Target, the transcription modulator YdgT from Klebsiella pneumoniae: MTVLDYLLKFRKISSLESLEKLFDHLNYSLTDTQELVNMYRAADHRRAELVSGGKLFDVGQVPKSVWRFVQ

Starting binder, a nanobody (VHH): QVQLQESGGGLEQAGDSLRLSCAASGLTSRIYGMGWFRQAPGKEREFVAYINLKNGITYYTNSVKGRFTISRDNAKNTVYLQMNSLKPEDTAVYYCARILLASFSDDPDDYDYWGQGTQVTVSS

The two are predicted to dock like this:
């Protein structure tokens, strides 16, 4: 799955708590390094969206200033 | 808030080994990854090594591949840098740092908590 594929999966979730549960499940179940890298990128992206009041960003377009609000 | 403390620095001869430790305390949120950076006099901080604390994936700068190994002990909230086959060009202050995001970065601006640094000096 690509970064975008994982992001679309994560966009079905509207809370950080639920996102972290799915992230932890995928981190346990995925064994391929590239899949983990792509999943991690999408999870970071979705965390940025959720801390920005749910604003959607295109892949690669999260402003750097938003990252400091992600915990 | 996260507090990081490096230890294990010292004076070594070229070819020797040294192990650095970075103890993390004061955790208030998830920690996804940790990195080691170094700074020689008159130079900018440069990336050395990274480990992801959730999946164990590591990255190294090219000049240390095969000589340095980063590892973790999650039970002790500690990350280690094993430095083998030391060279004079490894002389620097070594800093550990926590990455803000879950994904890897070699950019020091993506790290939000830093240790005080530990000096490593390698004589020829």
């Amino acid at each position: 799955m690509t970064v975008l594929d994982y992001l679309l999966k994560f966009r079905k979730i509207s809370s950080l708590e639920s996102l972290e549960k799915l992230f932890d499940h995928l981190n346990y179940s995925l064994t391929d390094t590239q899949e983990l890298v792509n999943m991690y990128r999408a999870a970071d992206h979705r965390r940025a969206e959720l801390v920005s009041g749910g604003k959607l960003f295109d892949v690669g377009q999260v402003p750097k200033s938003v990252w400091r609000f992600v915990q | 808030q996260v507090q990081l403390q490096e230890s294990g620095g010292g004076l070594e001869q070229a070819g020797d080994s040294l192990r650095l430790s970075c103890a993390a305390s004061g955790l208030t949120s998830r920690i996804y990854g940790m990195g080691w950076f170094r700074q020689a006099p008159g130079k900018e901080r440069e990336f050395v090594a990274y480990i992801n604390l959730k999946n164990g994936i590591t990255y190294y700068t090219n000049s240390v591949k095969g000589r340095f190994t980063i590892s973790r002990d999650n039970a002790k909230n500690t990350v280690y840098l094993q430095m083998n086959s030391l060279k004079p060009e490894d002389t620097a202050v070594y800093y550990c740092a926590r990455i803000l995001l879950a994904s890897f970065s070699d950019d020091p601006d993506d790290y939000d908590y830093w240790g005080q640094g530990t000096q490593v000096t390698v004589s020829s």

The site lay mostly on the target's helices and mixed charged residues (E20, D24, R41, D44, R47) with aromatic ones (F23, Y40, W67). The nanobody met it with all three CDR loops: CDR1 near target E20 and R47, CDR2 near D24 and Y40, and CDR3 near D44 and W67. Numbering ran sequentially along each chain, without an antibody scheme.

All structures and binding outcomes here came from computational prediction, not from measurement. Each mutant carried one swap in the binder and was compared with the baseline, meaning the best design up to that point.

## Mutant 1: N55D

In the model, N55D probably impaired binding, and severely. Binder N55, in CDR2, had hydrogen-bonded to target Y40, but the mutant could not be placed on the target with confidence. Aspartate has nearly the shape of asparagine, so the likely trouble was its negative charge or its lack of a hydrogen-bond donor.

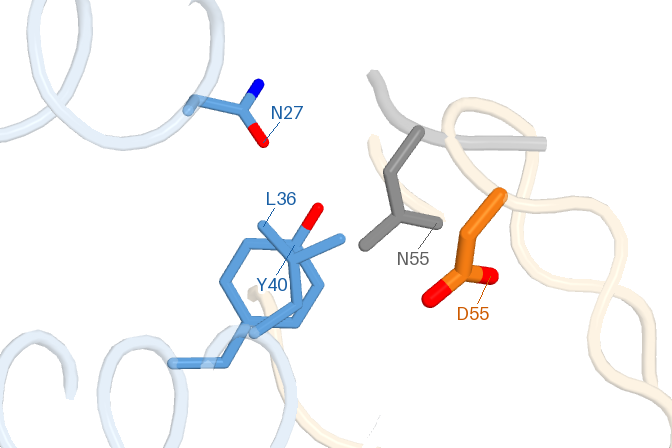
The N55D swap beside target N27, L36 and Y40, with the old side chain in gray, the new one in orange and the target's residues in blue. Dashes in these pictures mark polar contacts in a single prediction; the text counts only contacts that most of the models share.

## Mutant 2: L101V

The L101V mutant was expected to show much weaker binding than the baseline. In CDR3, L101 had rested against target D44 and W67, and with valine no reliable complex emerged. Valine is also hydrophobic, but it is shorter and branches next to the backbone, so it may have failed to reach the tryptophan ring.

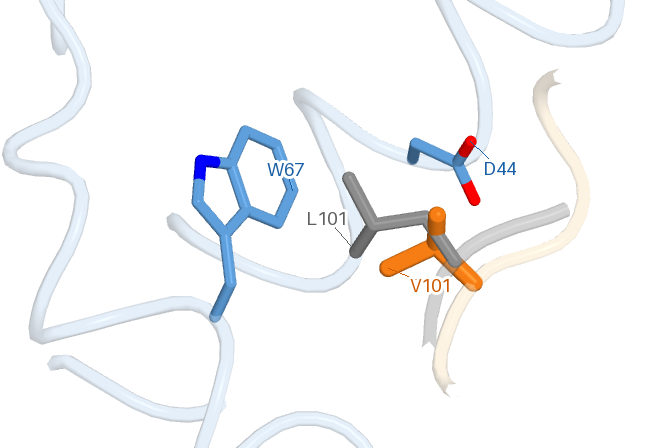
Binder position 101 in L101V, with target D44 and W67.

## Mutant 3: Y32D

Y32D was a predicted loss for binding. This CDR1 tyrosine had hydrogen-bonded to target E20 and R47 while lying against F23 and R47. Aspartate, presumably too short for either job, held no lasting contact. Binder N52 and L100 also lost their packing, and a new salt bridge from binder D110 to target K64 did not make up the difference.

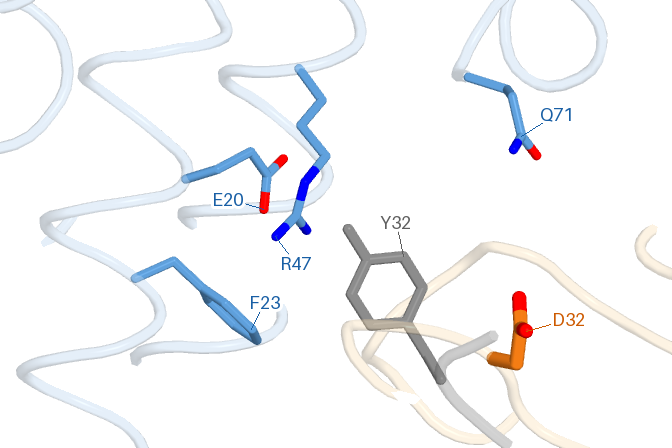
Y32D among target E20, F23, R47 and Q71.

## Mutant 4: S103R

Checked in silico, S103R looked like a major downgrade. S103, in CDR3, had hydrogen-bonded to the backbone of target R41 and, through both side chain and backbone, to target D44. Arginine left the binding mode uncertain. It could in principle have paired with D44, but its long, positive side chain may have been unwelcome near target R41 and R47.

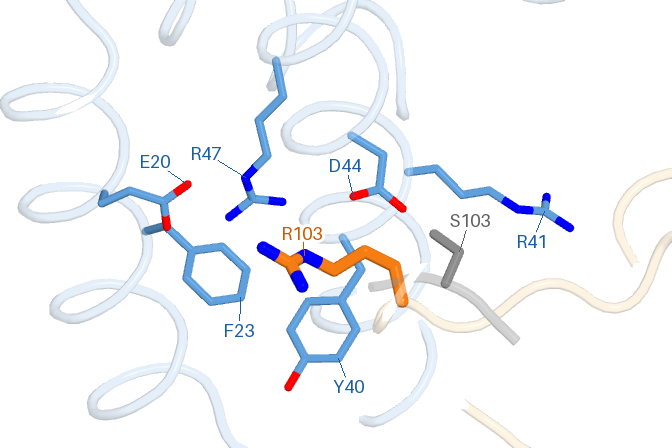
S103R with surrounding target residues, including Y40, R41, D44 and R47.

## Mutant 5: Y32K

Y32K was modelled as probably impairing binding by a wide margin. The tyrosine's contacts with target E20, F23 and R47 gave way to a complex with no dependable geometry. Lysine might have suited E20, but it offered no flat ring and would have brought a positive charge toward R47.

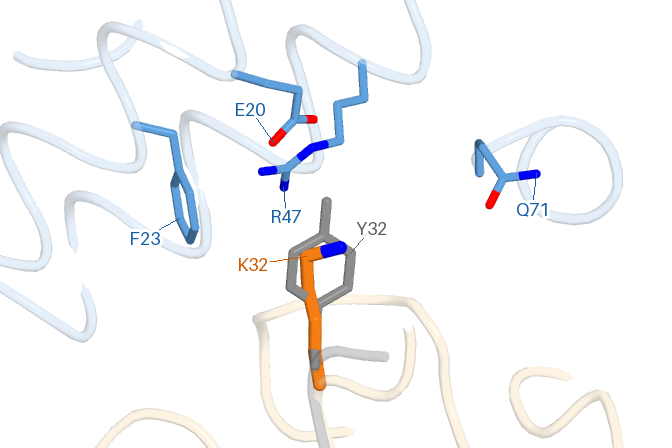
The Y32K swap near target E20, F23, R47 and Q71.

## Mutant 6: N52I

The N52I mutant was predicted to bind more weakly than the baseline. Binder N52, in CDR2, had sat against target Y40, and with isoleucine the model found no convincing arrangement. A hydrophobic residue might seem a natural partner for a ring, but this spot perhaps needed the compact, polar amide.

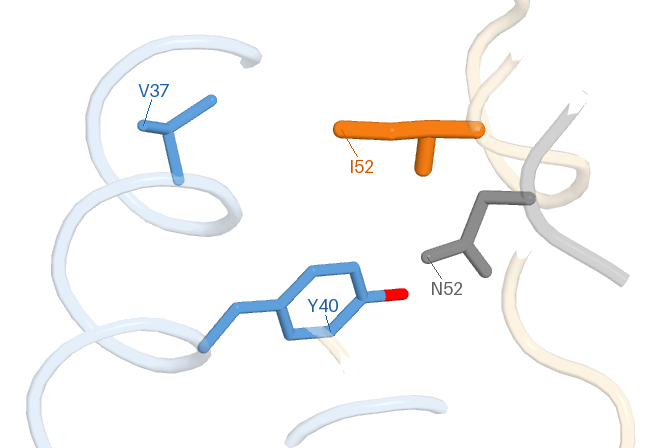
N52I next to target V37 and Y40.

## Mutant 7: Y32T

Y32T was a computed loss for binding. Threonine still touched target F23, but the hydrogen bonds to E20 and R47 disappeared, along with the packing against R47. Binder L100 also let go of target W67. A hydroxyl on so short a side chain apparently could not replace one held at the end of a ring.

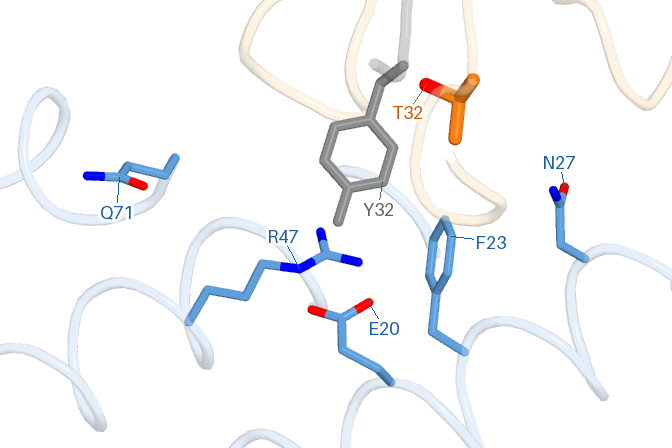
Y32T with nearby target residues, including E20, F23 and R47.

## Mutant 8: N55L

In silico, N55L looked like a downgrade. Leucine traded the hydrogen bond to target Y40 for packing against L36 and Y40, while binder N52 lost its own contact with Y40. The added hydrophobic contact seemed a poor exchange for the polar one. The starting design remained the baseline.

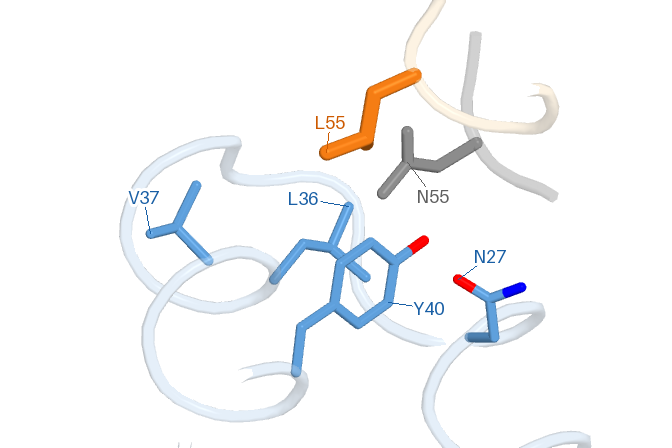
N55L beside target N27, L36, V37 and Y40.

## Mutant 9: N55S

By prediction, N55S probably improved binding, and it became the baseline. Serine kept the hydrogen bond to target Y40 with a smaller side chain. Elsewhere, binder A102 gained contact with target F23, binder K54 lost its backbone hydrogen bond to target N27, and binder L100 left target W67. Those shifts had also appeared in mutants that fared worse, so they did not explain the gain. Taken with aspartate and leucine, serine suggested a preference for a small, uncharged hydrogen-bonding group.

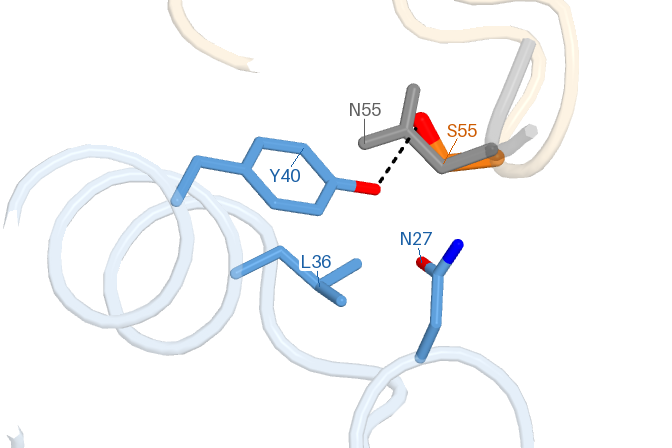
The N55S swap with target N27, L36 and Y40.

## Mutant 10: S103Q

The S103Q mutant was expected to show stronger binding than the baseline. Glutamine gave up serine's hydrogen bond to the backbone of target R41, but kept both kinds of bond to D44 and lay against Y40, R41 and D44. Unlike arginine, it added length without charge, which plausibly let it cover more surface without repulsion. The baseline now carried N55S+S103Q.

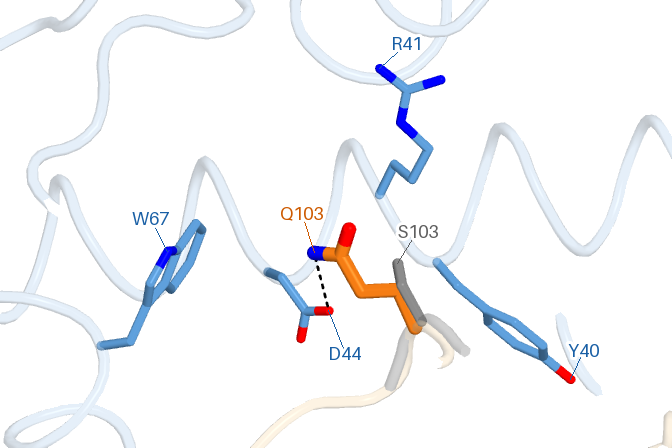
S103Q among target Y40, R41, D44 and W67.

## Mutant 11: I57S

I57S was a large predicted loss for binding. Binder I57, in CDR2, had been tucked against target T33 and L36, and the serine mutant had no trustworthy placement. A small polar group presumably left that largely nonpolar patch uncovered, so what had helped at position 55 did not transfer to its near neighbour.

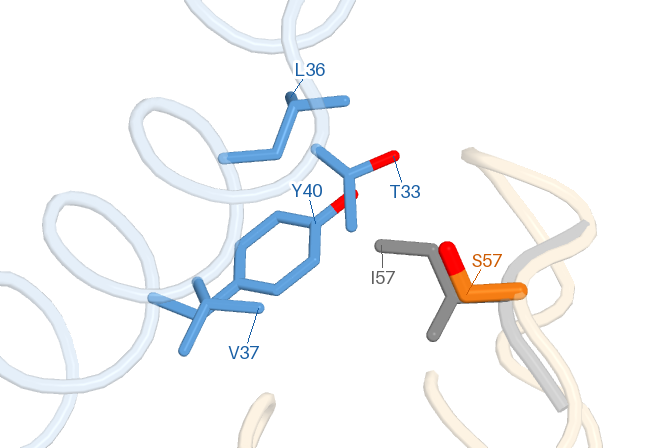
I57S laid onto the earlier design's pose, with target T33, L36, V37 and Y40.

## Mutant 12: N52Y

Tested in silico, N52Y looked like a steep downgrade. The nanobody adopted a different pose, in which the tyrosine met target T33 and V37 in place of asparagine's partner, Y40. The ring was probably too bulky for the original arrangement. Its new contacts belonged to another binding mode and were no bonus on top of the old one.

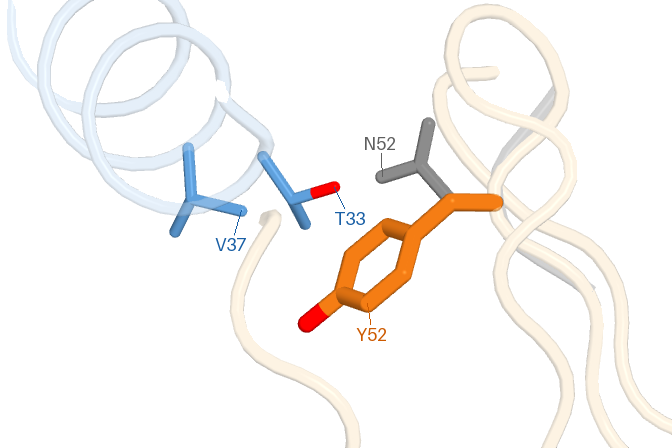
N52Y with target T33 and V37, the old binder laid onto the new pose.

## Mutant 13: R30Y

In the prediction, R30Y probably impaired binding. In the baseline, this CDR1 arginine lay against target E20 and formed salt bridges with both E20 and D24. Tyrosine preserved the packing but neither bridge, which suggested that this acidic patch valued positive charge beyond simple contact.

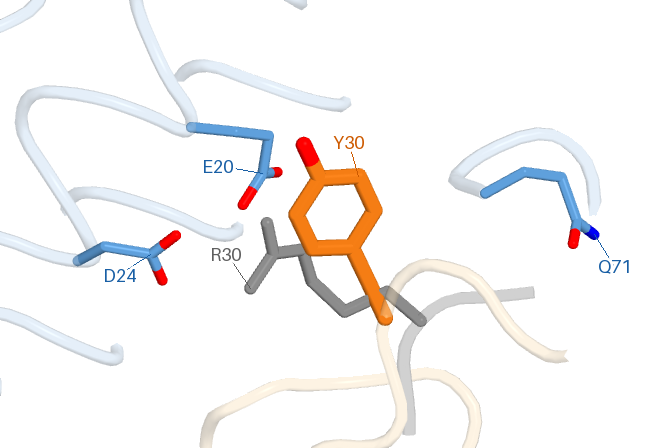
The R30Y swap near target E20, D24 and Q71.

## Mutant 14: Y32E

The Y32E mutant was computed to bind far more weakly than the baseline. Without the tyrosine's hold on target E20, F23 and R47, no credible complex formed in the model. Glutamate might have paired with R47 but risked repulsion from E20. Acidic, basic and neutral replacements had all fallen short, pointing to the tyrosine's combination of ring and hydroxyl.

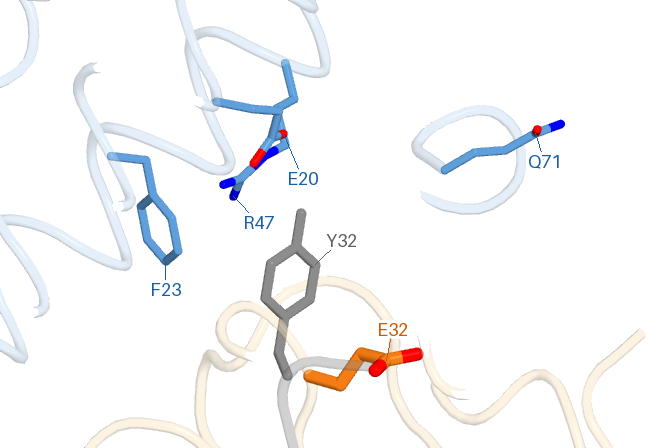
Y32E laid onto the earlier design's pose, with target E20, F23, R47 and Q71.

## Mutant 15: L100F

L100F was a predicted gain for binding. In the baseline, this CDR3 leucine only grazed target V70. Phenylalanine settled against target W67, R68 and Q71, and binder D109 gained a salt bridge to R68. The broad ring seemed to fill space that leucine had left unused near the target's C-terminus. The swap joined N55S+S103Q in the baseline.

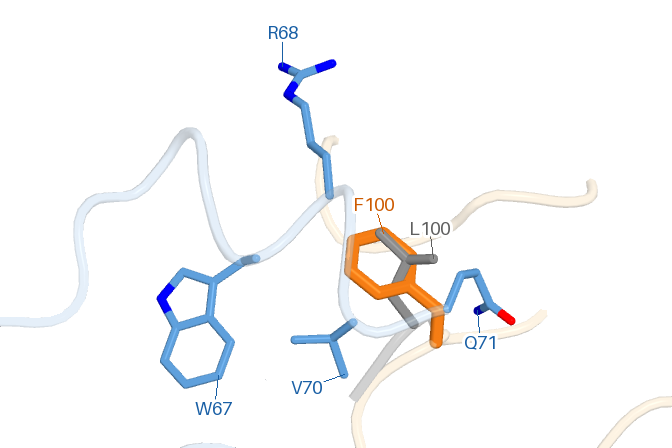
L100F beside target W67, R68, V70 and Q71.

## Mutant 16: N52F

Checked in silico, N52F looked like a severe downgrade. Asparagine's contact with target Y40 gave way to an unresolved binding mode. Phenylalanine lacks tyrosine's hydroxyl, yet both fared very poorly, and isoleucine had lost ground too. Limited room or a need for the amide would fit all three results.

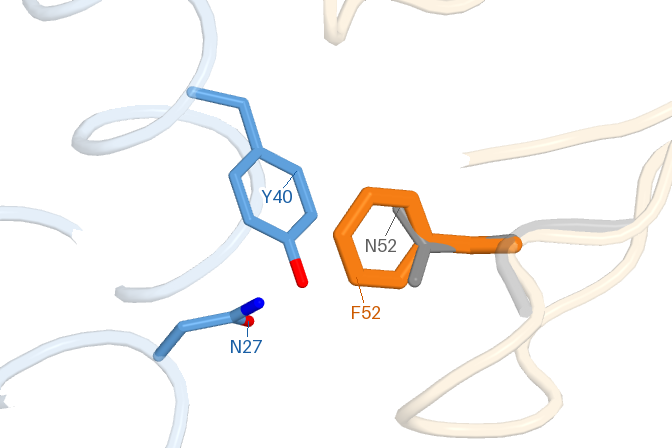
N52F laid onto the earlier design's pose, with target N27 and Y40.

## The best design and its interface

The best design was N55S+L100F+S103Q, with a confidently modelled interface and much better predicted binding than the starting nanobody.

Its sequence: QVQLQESGGGLEQAGDSLRLSCAASGLTSRIYGMGWFRQAPGKEREFVAYINLKSGITYYTNSVKGRFTISRDNAKNTVYLQMNSLKPEDTAVYYCARIFLAQFSDDPDDYDYWGQGTQVTVSS

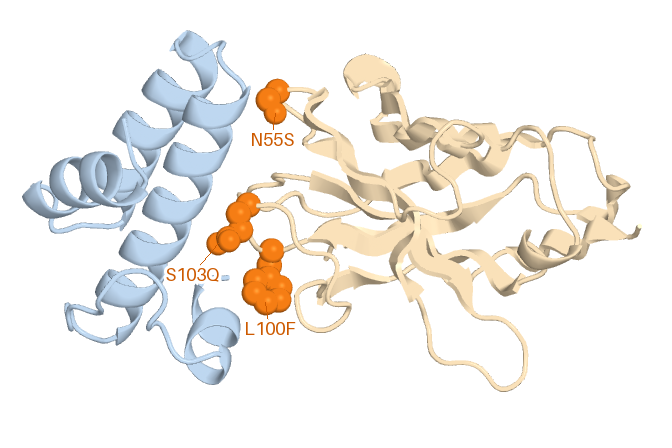
The whole final complex, with the target in pale blue, the binder in pale orange and the side chains changed by N55S+L100F+S103Q as orange spheres.

In CDR1, the predictions favored a positive side chain at binder position 30, facing target E20 and D24, and tyrosine at 32, packed against target F23 and R47 and hydrogen-bonded to the latter. In CDR2, they favored compact, neutral, polar residues around target Y40, namely N52 and S55, followed by hydrophobic I57 against target T33 and L36.

In CDR3, they favored an aromatic ring at 100 against target W67, R68 and Q71, leucine's reach at 101, and glutamine at 103 to hydrogen-bond with target D44 while covering Y40 and R41. Binder A102 added a backbone hydrogen bond to target D44, and binder D107, D109 and D110 formed salt bridges with target K64 or R68, although no swap tested these four residues.

The changes to avoid, by these predictions, were removing the charge at 30, replacing Y32, putting bulky hydrophobic residues at 52, using aspartate or leucine at 55, shrinking I57 or L101, and placing arginine at 103. Larger side chains were favored where they extended packing while keeping the hydrogen bonds to target Y40 and D44.